The target was a MarR family transcriptional regulator from Actinomycetes.

Target sequence: MDTDERRLTTKEAAAAAGMTPGGWRSMVSRGSGPLPDGRYDERTPWWYESTVQRFKASRRSRGRPRKAE

Starting antibody Fv, with heavy (HC) and light (LC) chains each numbered sequentially: VH: QVQLQESGPGLVKPSETLSLTCTVSGYSISRNDDFGWIRQPPGKGLEWIGSIFLKTITYYNPSLKTRVTISVDTSKNQFSLKLSSVTAADTAVYYCARILVIVTRGRRFNDDIFDIWGQGTMVTVSS VL: QSALTQPPSASGSPGQSVTISCTGTSSNVGGGYGVSWYQQHPGKAPKLMIYEDSKRESGVPDRFSGSKSGNTASLTVSGLQAEDEADYYCSSYTRSGIFVFGGGTKLTVL

Predicted complex (target, then binder):
Amino acid sequence: MDTDERRLTTKEAAAAAGMTPGGWRSMVSRGSGPLPDGRYDERTPWWYESTVQRFKASRRSRGRPRKAE
Amino acid sequence: QVQLQESGPGLVKPSETLSLTCTVSGYSISRNDDFGWIRQPPGKGLEWIGSIFLKTITYYNPSLKTRVTISVDTSKNQFSLKLSSVTAADTAVYYCARILVIVTRGRRFNDDIFDIWGQGTMVTVSS
Amino acid sequence: QSALTQPPSASGSPGQSVTISCTGTSSNVGGGYGVSWYQQHPGKAPKLMIYEDSKRESGVPDRFSGSKSGNTASLTVSGLQAEDEADYYCSSYTRSGIFVFGGGTKLTVL
């Protein structure tokens, strides 16, 4: 069971990080967010849940997102 | 141990909707399970119909996409295919299959494979 | 058109090698997408043999090998045996998430 880890869509990754989907997409496109772990097509990235959690942990020392949308 | 089994009517009338169900046994479908439908007209090659990822992300063969719906029902441990407005050209053996999403560093996209197949079910479209 | 092109048939004698080609475009085979190969015996469901161009699925004999150069992938069956007589399909994805199979190649063992 090498990769049973939950794969998150943009919407789910954003929610897990306390952000709106648009904010998440913008942050990732600017290179400020975690690189996607894979893509279903050129416009449909996904992240492992652990990738988003590690990103959240690394950002707590600077402040966390104030609202989700 | 893991098995997929197609079920549904073997005969469908023209203009009606072909409806098939694939029952998964050997484990319980979770959100992170991915599936596809493939068909094969008699004496012809394999044709991908569509795939569903994470219960909600669908991709359909462009030649069929206005007529195809694929869905997952975790409470019944099943996923399904509906193909509307059928004609004789839709006569085929229909296979359900499980998708394994393969992540390889350095690839731009996933490399998805059909690792487990049902035995197939013949559907004839005839009046 | 965007389908993957395979020769309709191929043949070889026992013990020989046969190579089956699968030609696509820069939008699929040549676009950094992995090519897979499926074997289908008459009346049976397809079986995955090769994935990611050259990786063998578990239980597949090492006389089956895959490769890719440019827009063309190849399946080579060496040490040909009678049970290798089957239809073989290549497959790939496109950038839009659309999956395609090749037209299939009937391999005959003479």

All structures and binding changes here were predicted by computation, and none was confirmed by measurement.

## Candidate 1: H1 and H3 loops

HC N32->Q + HC F109->P altered a starting design that could not be placed reliably on the target, so neither residue had known contacts. Our model estimated that the pair diminished binding. Placement remained uncertain, leaving no structural explanation.

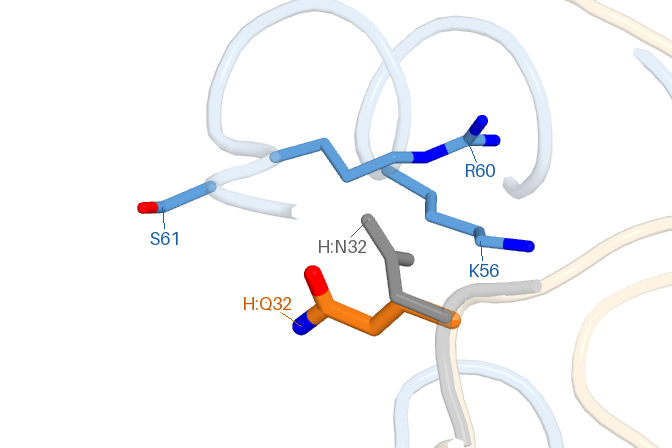
HC N32->Q near target K56, R60 and S61, with the old side chain gray, the new one orange and target residues blue. Dashes in these pictures mark polar contacts in a single prediction; the discussion ignores those that don't recur across predictions.

## Candidate 2: H1 and H2 loops

HC R31->L + HC D34->S + HC L54->Q removed two charges and a hydrophobic side chain, all without established partners. Our model suggested that the set hindered recognition of the target. Again, no dependable interface emerged.

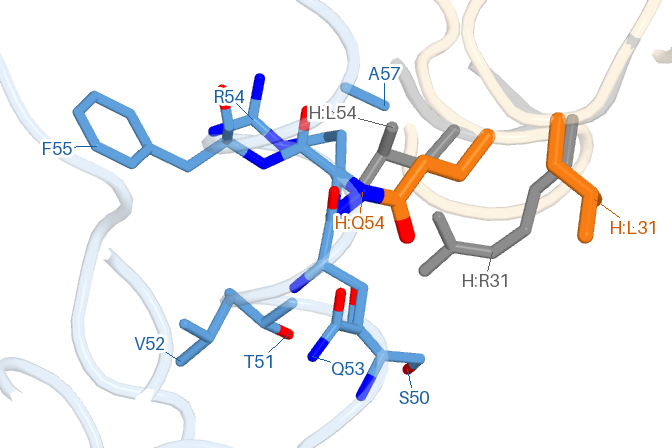
HC L54->Q and HC R31->L near target S50 to F55 and A57.

## Candidate 3: L3 loop

LC S96->F replaced a small polar residue, whose contacts were unknown, with an aromatic one. This form was predicted to perform worse than the baseline. Its position on the target was too uncertain to show why.

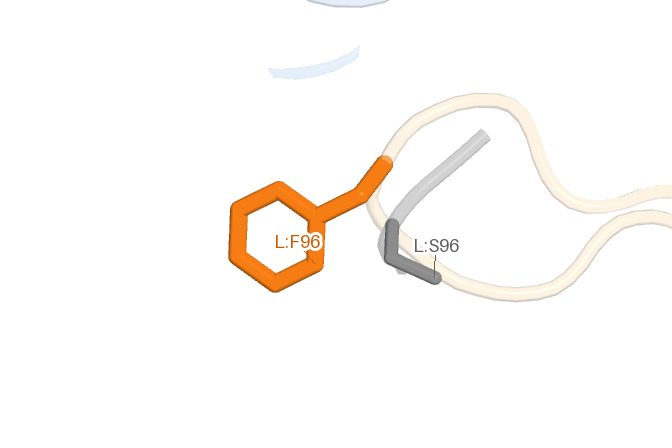
LC S96->F, with no target residue close enough to draw.

## Candidate 4: H3 loop

HC V101->I lengthened a branched side chain that had no assigned partner. Introducing it was expected to raise binding, and it became the baseline. The complex now had a credible arrangement, with HC I101 resting against target R7. The added carbon may have helped it reach the nonpolar part of the arginine.

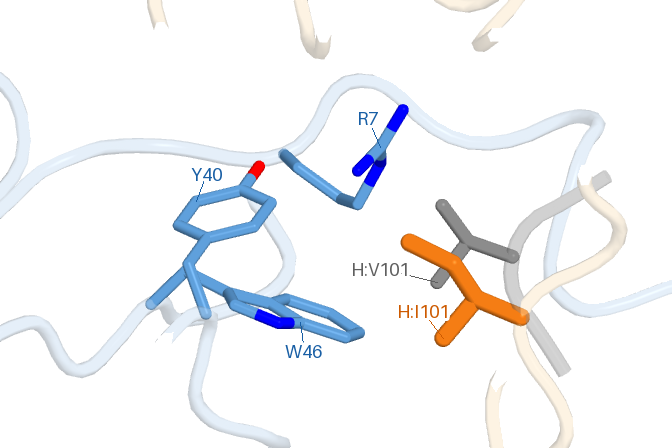
HC V101->I with target R7, Y40 and W46.

## Candidate 5: H1 and H2 loops

In HC N32->W + HC I57->E, the asparagine had hydrogen-bonded to the target's E5 backbone and, through its own backbone, to R7. The isoleucine had leaned on target Y40. Together, the mutations appeared to strongly disfavor predicted binding. The complex lost its definition, perhaps because tryptophan crowded a polar site or glutamate put charge into a hydrophobic contact.

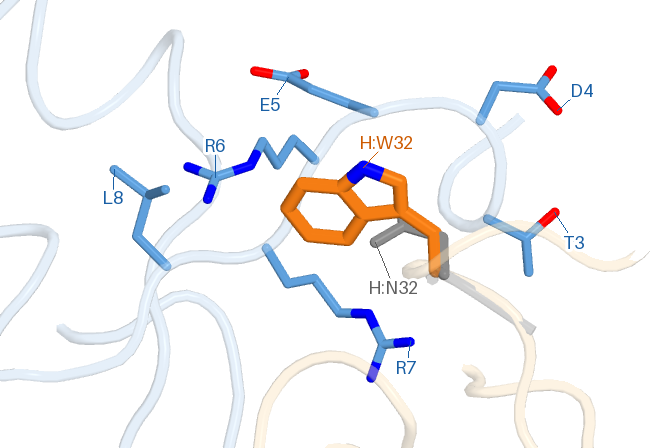
HC N32->W with target T3 to L8.

## Candidate 6: H3 loop

HC I101->T + HC F109->L + HC N110->R changed residues that had, respectively, touched target R7, lain against R39 and hydrogen-bonded to the R39 backbone. The computed binding outlook was strongly negative. No reliable complex remained. Threonine offered less nonpolar surface, and the new arginine may have been repelled by the target's arginines.

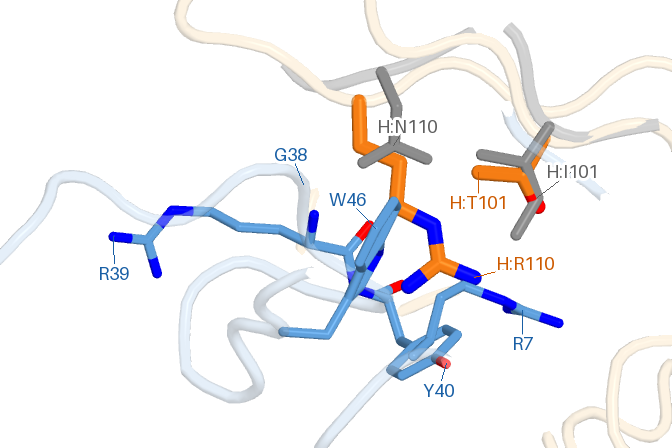
HC N110->R and HC I101->T with target R7, G38, R39, Y40 and W46.

## Candidate 7: H2 and H3 loops

HC L54->F + HC Y59->G + HC V103->M reshaped several contacts. The leucine had touched target R7 and Y40, the tyrosine had covered Y40 and D41 while hydrogen-bonding to D41, and the valine had met W46. Our model estimated that the set sharply diminished binding. The antibody could no longer be placed, plausibly because glycine left a gap or the larger residues did not fit.

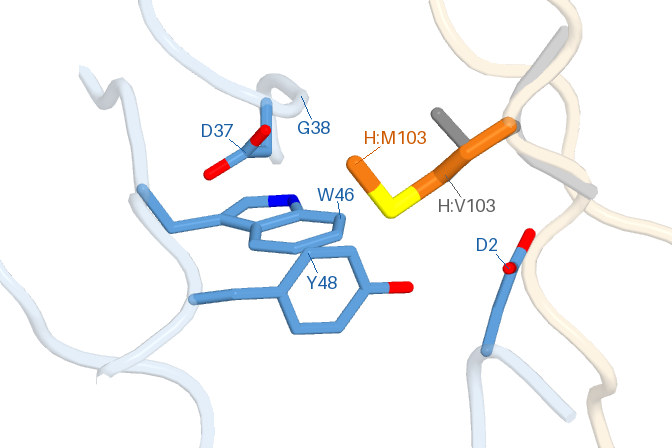
HC V103->M with target D2, D37, G38, W46 and Y48.

## Candidate 8: H1 and H3 loops

HC N32->Q + HC D34->L + HC I102->T replaced the asparagine bonded to target E5 and R7, an aspartate forming a salt bridge with R7, and an isoleucine with no lasting contact. Our model suggested that this hindered recognition. The arrangement became uncertain. Losing the charge that complemented R7 was a plausible cause, though it was not tested alone.

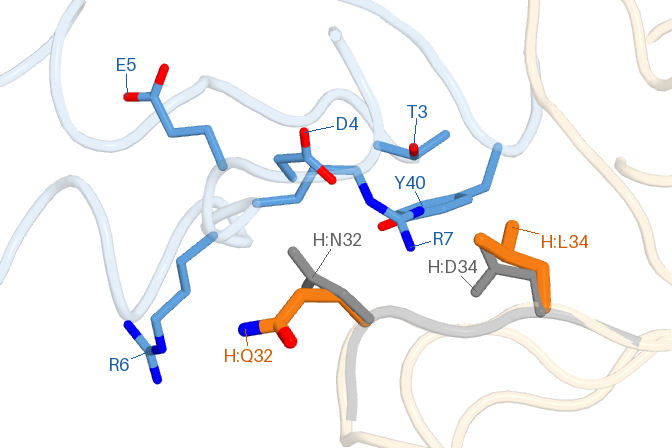
HC N32->Q and HC D34->L with target T3 to R7 and Y40.

## Candidate 9: H2 and L1 loops

HC Y59->R + LC Y33->D exchanged the tyrosine against target Y40 and D41, and another that made no steady contact. This form was predicted to perform worse than the baseline. The antibody docked differently, with HC R59 forming a salt bridge to target E5 and LC D33 still unengaged. The new ion pair apparently did not compensate for the original aromatic contact.

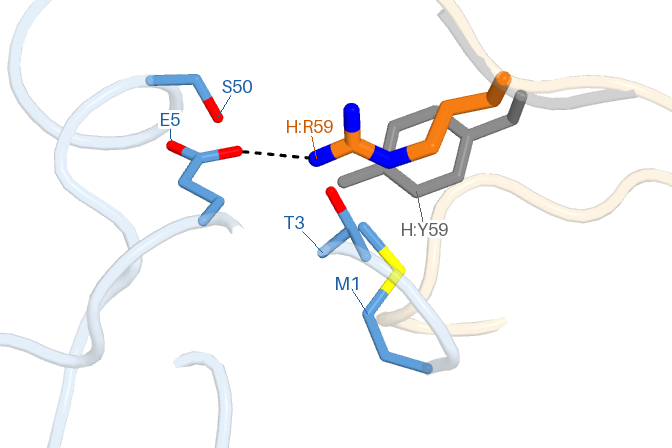
HC Y59->R with target M1, T3, E5 and S50.

## Candidate 10: H2 and H3 loops

HC Y59->F + HC D112->F removed the hydroxyl from the tyrosine bonded to target D41 and replaced an aspartate that had no regular partner. Introducing both was expected to raise binding greatly, and they were carried forward.

HC F59 kept its packing on target Y40 and D41 without the hydrogen bond, while HC F112 also settled against Y40. LC Y93 gained a hydrogen bond to the Y40 backbone, and HC F109 left R39. Enclosing Y40 more fully probably helped, although the two mutations were never separated.

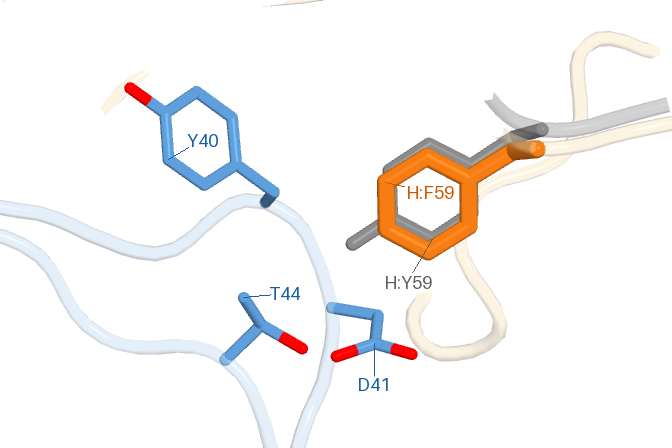
HC Y59->F with target Y40, D41 and T44.

## Candidate 11: H1 and L3 loops

Of the residues changed in HC S30->N + LC R95->G + LC I98->E, only the arginine had held the target, through a backbone-to-backbone hydrogen bond with E42. The set appeared binding-neutral in the prediction and was not kept. Glycine preserved that bond, which needed no side chain, and the other positions stayed out of contact.

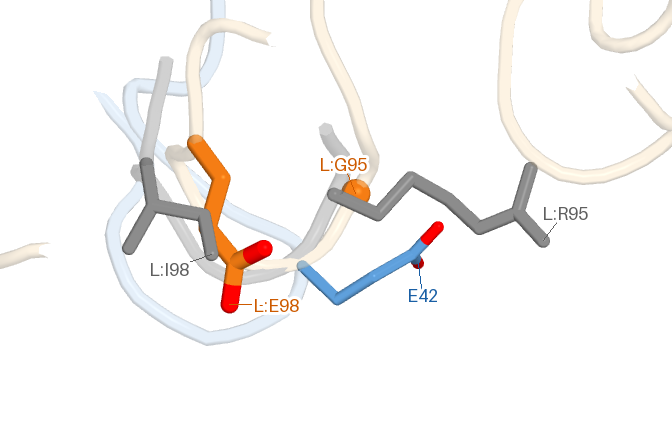
LC R95->G and LC I98->E with target E42.

## Candidate 12: H3 and L3 loops

HC F109->N + LC R95->G changed a phenylalanine that was by now unengaged and the arginine whose backbone met target E42. The computed binding outlook was likely neutral, so the baseline stood. The E42 bond survived and HC N109 found no partner, suggesting that both original side chains were dispensable.

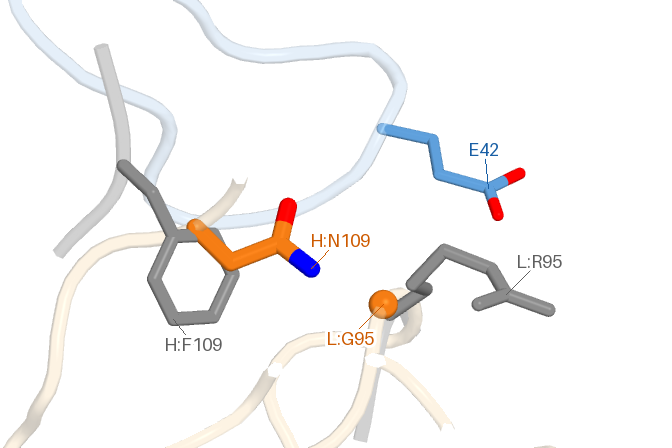
LC R95->G and HC F109->N with target E42.

## Candidate 13: H1, H3 and L3 loops

HC N32->E + HC I113->L + LC R95->G altered the asparagine bonded to the target's E5 and R7 backbone, an isoleucine without steady contact, and the residue paired with E42. Our model estimated that the set boosted binding, and all three entered the baseline.

HC E32 gave up the E5 bond, kept hydrogen bonding to R7 and packed along R6. HC L113 made no lasting contact, LC G95 retained E42, and HC I101 drew away from R7. An acid beside two target arginines offered a plausible explanation, but it formed no salt bridge and was not tested alone.

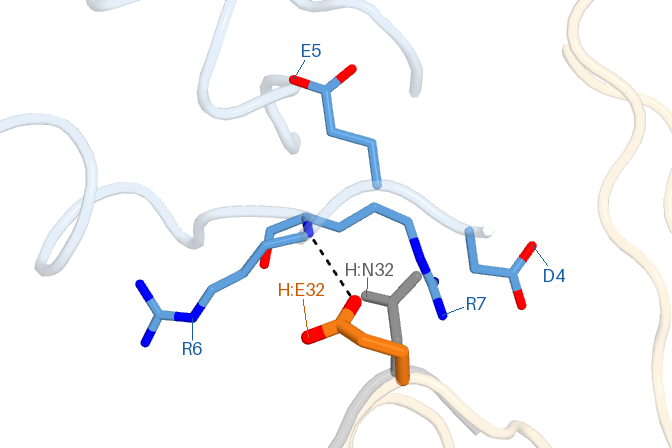
HC N32->E with target D4, E5, R6 and R7.

## Candidate 14: H3 and L3 loops

HC V103->F + LC Y93->H replaced the valine against target W46 and Y48, and the tyrosine that touched Y40 and hydrogen-bonded to its backbone. Our model suggested that the pair severely hindered recognition. No trustworthy complex resulted. Phenylalanine may have been too bulky, or histidine too short to maintain the bond.

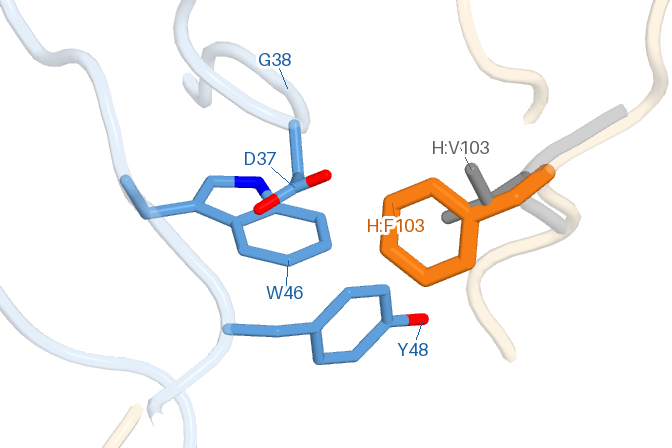
HC V103->F with target D37, G38, W46 and Y48.

## Candidate 15: H2 and H3 loops

HC K55->E + HC N110->A reversed an unengaged charge and removed hydrogen bonds to target W46 and the backbone of D37 and R39. This form was predicted to perform on a par with the baseline and was not adopted. HC E55 remained free. HC A110, I101 and F112 packed against target W46 as HC V103 left it, and HC I57 reached T44. The new packing may have offset the lost bonds.

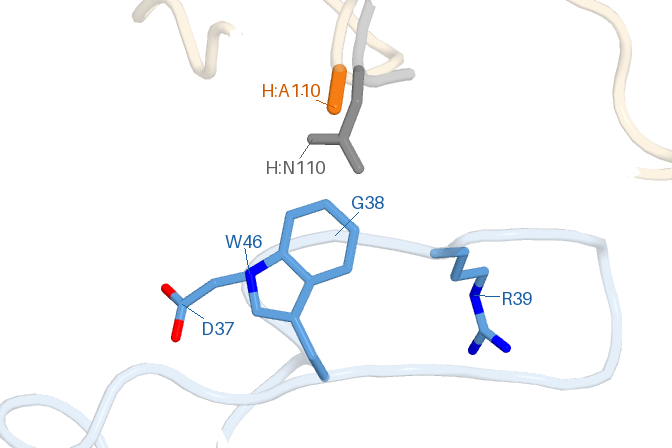
HC N110->A with target D37, G38, R39 and W46.

## Candidate 16: H1 loop

HC R31->M replaced an arginine that formed a salt bridge with target E12 and a hydrogen bond to the R7 backbone, despite lying near the positive R6. Introducing it was expected to lower binding greatly. Methionine only grazed R7, while HC E32 lost its bond to the R7 backbone and HC N110 its bond to W46. The arginine's polar contacts seemed to outweigh any repulsion and to steady the wider interface.

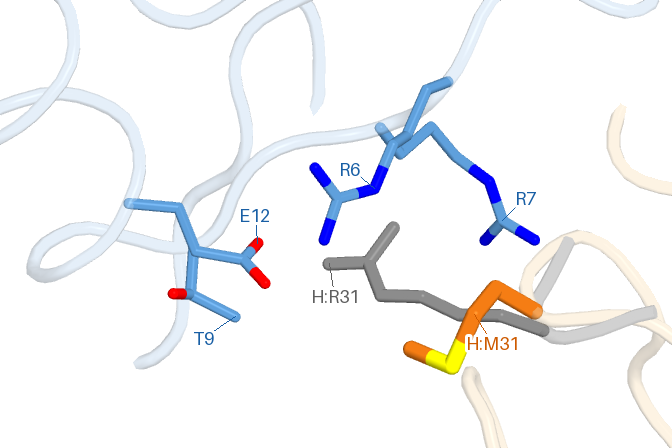
HC R31->M with target R6, R7, T9 and E12.

## Candidate 17: H1 and H2 loops

HC E32->Q + HC F53->R + HC I57->F changed the glutamate against target R6 and R7, and two hydrophobic residues against Y40. Together, they appeared to strongly disfavor predicted binding. Placement became unreliable, perhaps because the acid was lost or because added charge and bulk disrupted the fit around Y40.

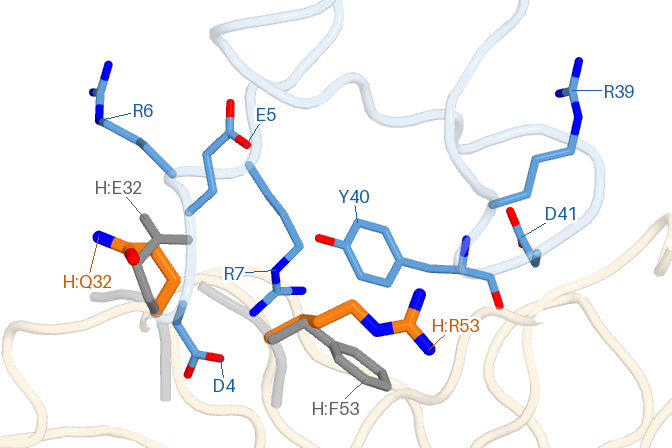
HC E32->Q and HC F53->R with target D4 to R7 and R39 to D41.

## Candidate 18: H2 and L3 loops

HC I57->A + HC F59->L + LC Y93->M replaced residues that all touched target Y40, with the phenylalanine also meeting D41 and the tyrosine bonding to the Y40 backbone. The computed binding outlook was strongly negative. No well-defined complex remained, suggesting that hydrophobicity alone could not replace the shape and hydrogen bonding of the originals.

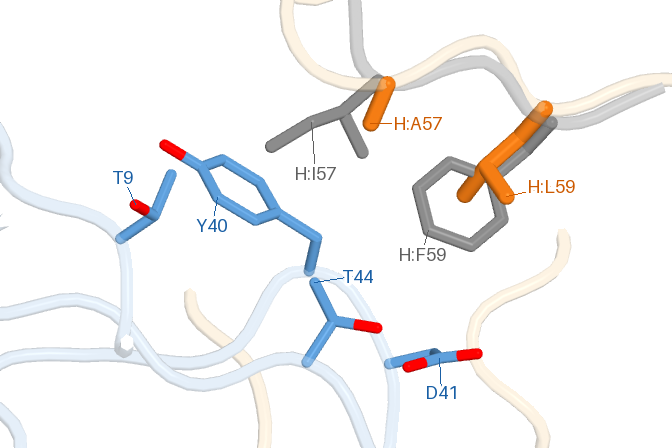
HC F59->L and HC I57->A with target T9, Y40, D41 and T44.

## The resulting design

Candidate 13 was the best overall, with a confidently modelled interface and far better predicted binding than the start. It carried HC N32->E + HC Y59->F + HC V101->I + HC D112->F + HC I113->L + LC R95->G.

Final sequence: VH: QVQLQESGPGLVKPSETLSLTCTVSGYSISREDDFGWIRQPPGKGLEWIGSIFLKTITFYNPSLKTRVTISVDTSKNQFSLKLSSVTAADTAVYYCARILIIVTRGRRFNDFLFDIWGQGTMVTVSS VL: QSALTQPPSASGSPGQSVTISCTGTSSNVGGGYGVSWYQQHPGKAPKLMIYEDSKRESGVPDRFSGSKSGNTASLTVSGLQAEDEADYYCSSYTGSGIFVFGGGTKLTVL

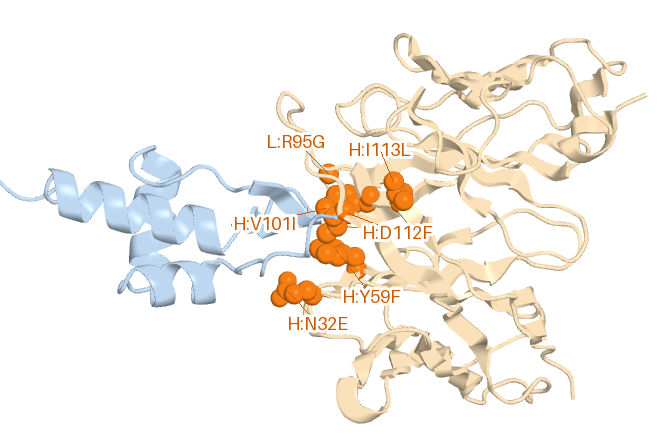
The whole final complex, with the target pale blue, the binder pale orange and the mutated side chains as orange spheres.

The predictions favored surrounding target Y40 with aromatic residues at HC 53, 59 and 112, branched hydrophobic residues at HC 54 and 57, and tyrosine at LC 93 to reach its backbone. Around target R6, R7 and E12, they favored arginine at HC 31, the clearest individually tested requirement, alongside acids at HC 32 and 34.

Compact side chains suited the surface near target W46: valine at HC 103 and asparagine or alanine at HC 110. Isoleucine was preferred to valine at HC 101, although its R7 contact did not persist. LC 95 appeared to need only its backbone to hold target E42.

The predictions argued against removing the charges at HC 31 and 34, introducing charge or gaps around target Y40, and enlarging HC 103. Apart from HC 31, those cautions rested on combined mutations and were less certain for any single position.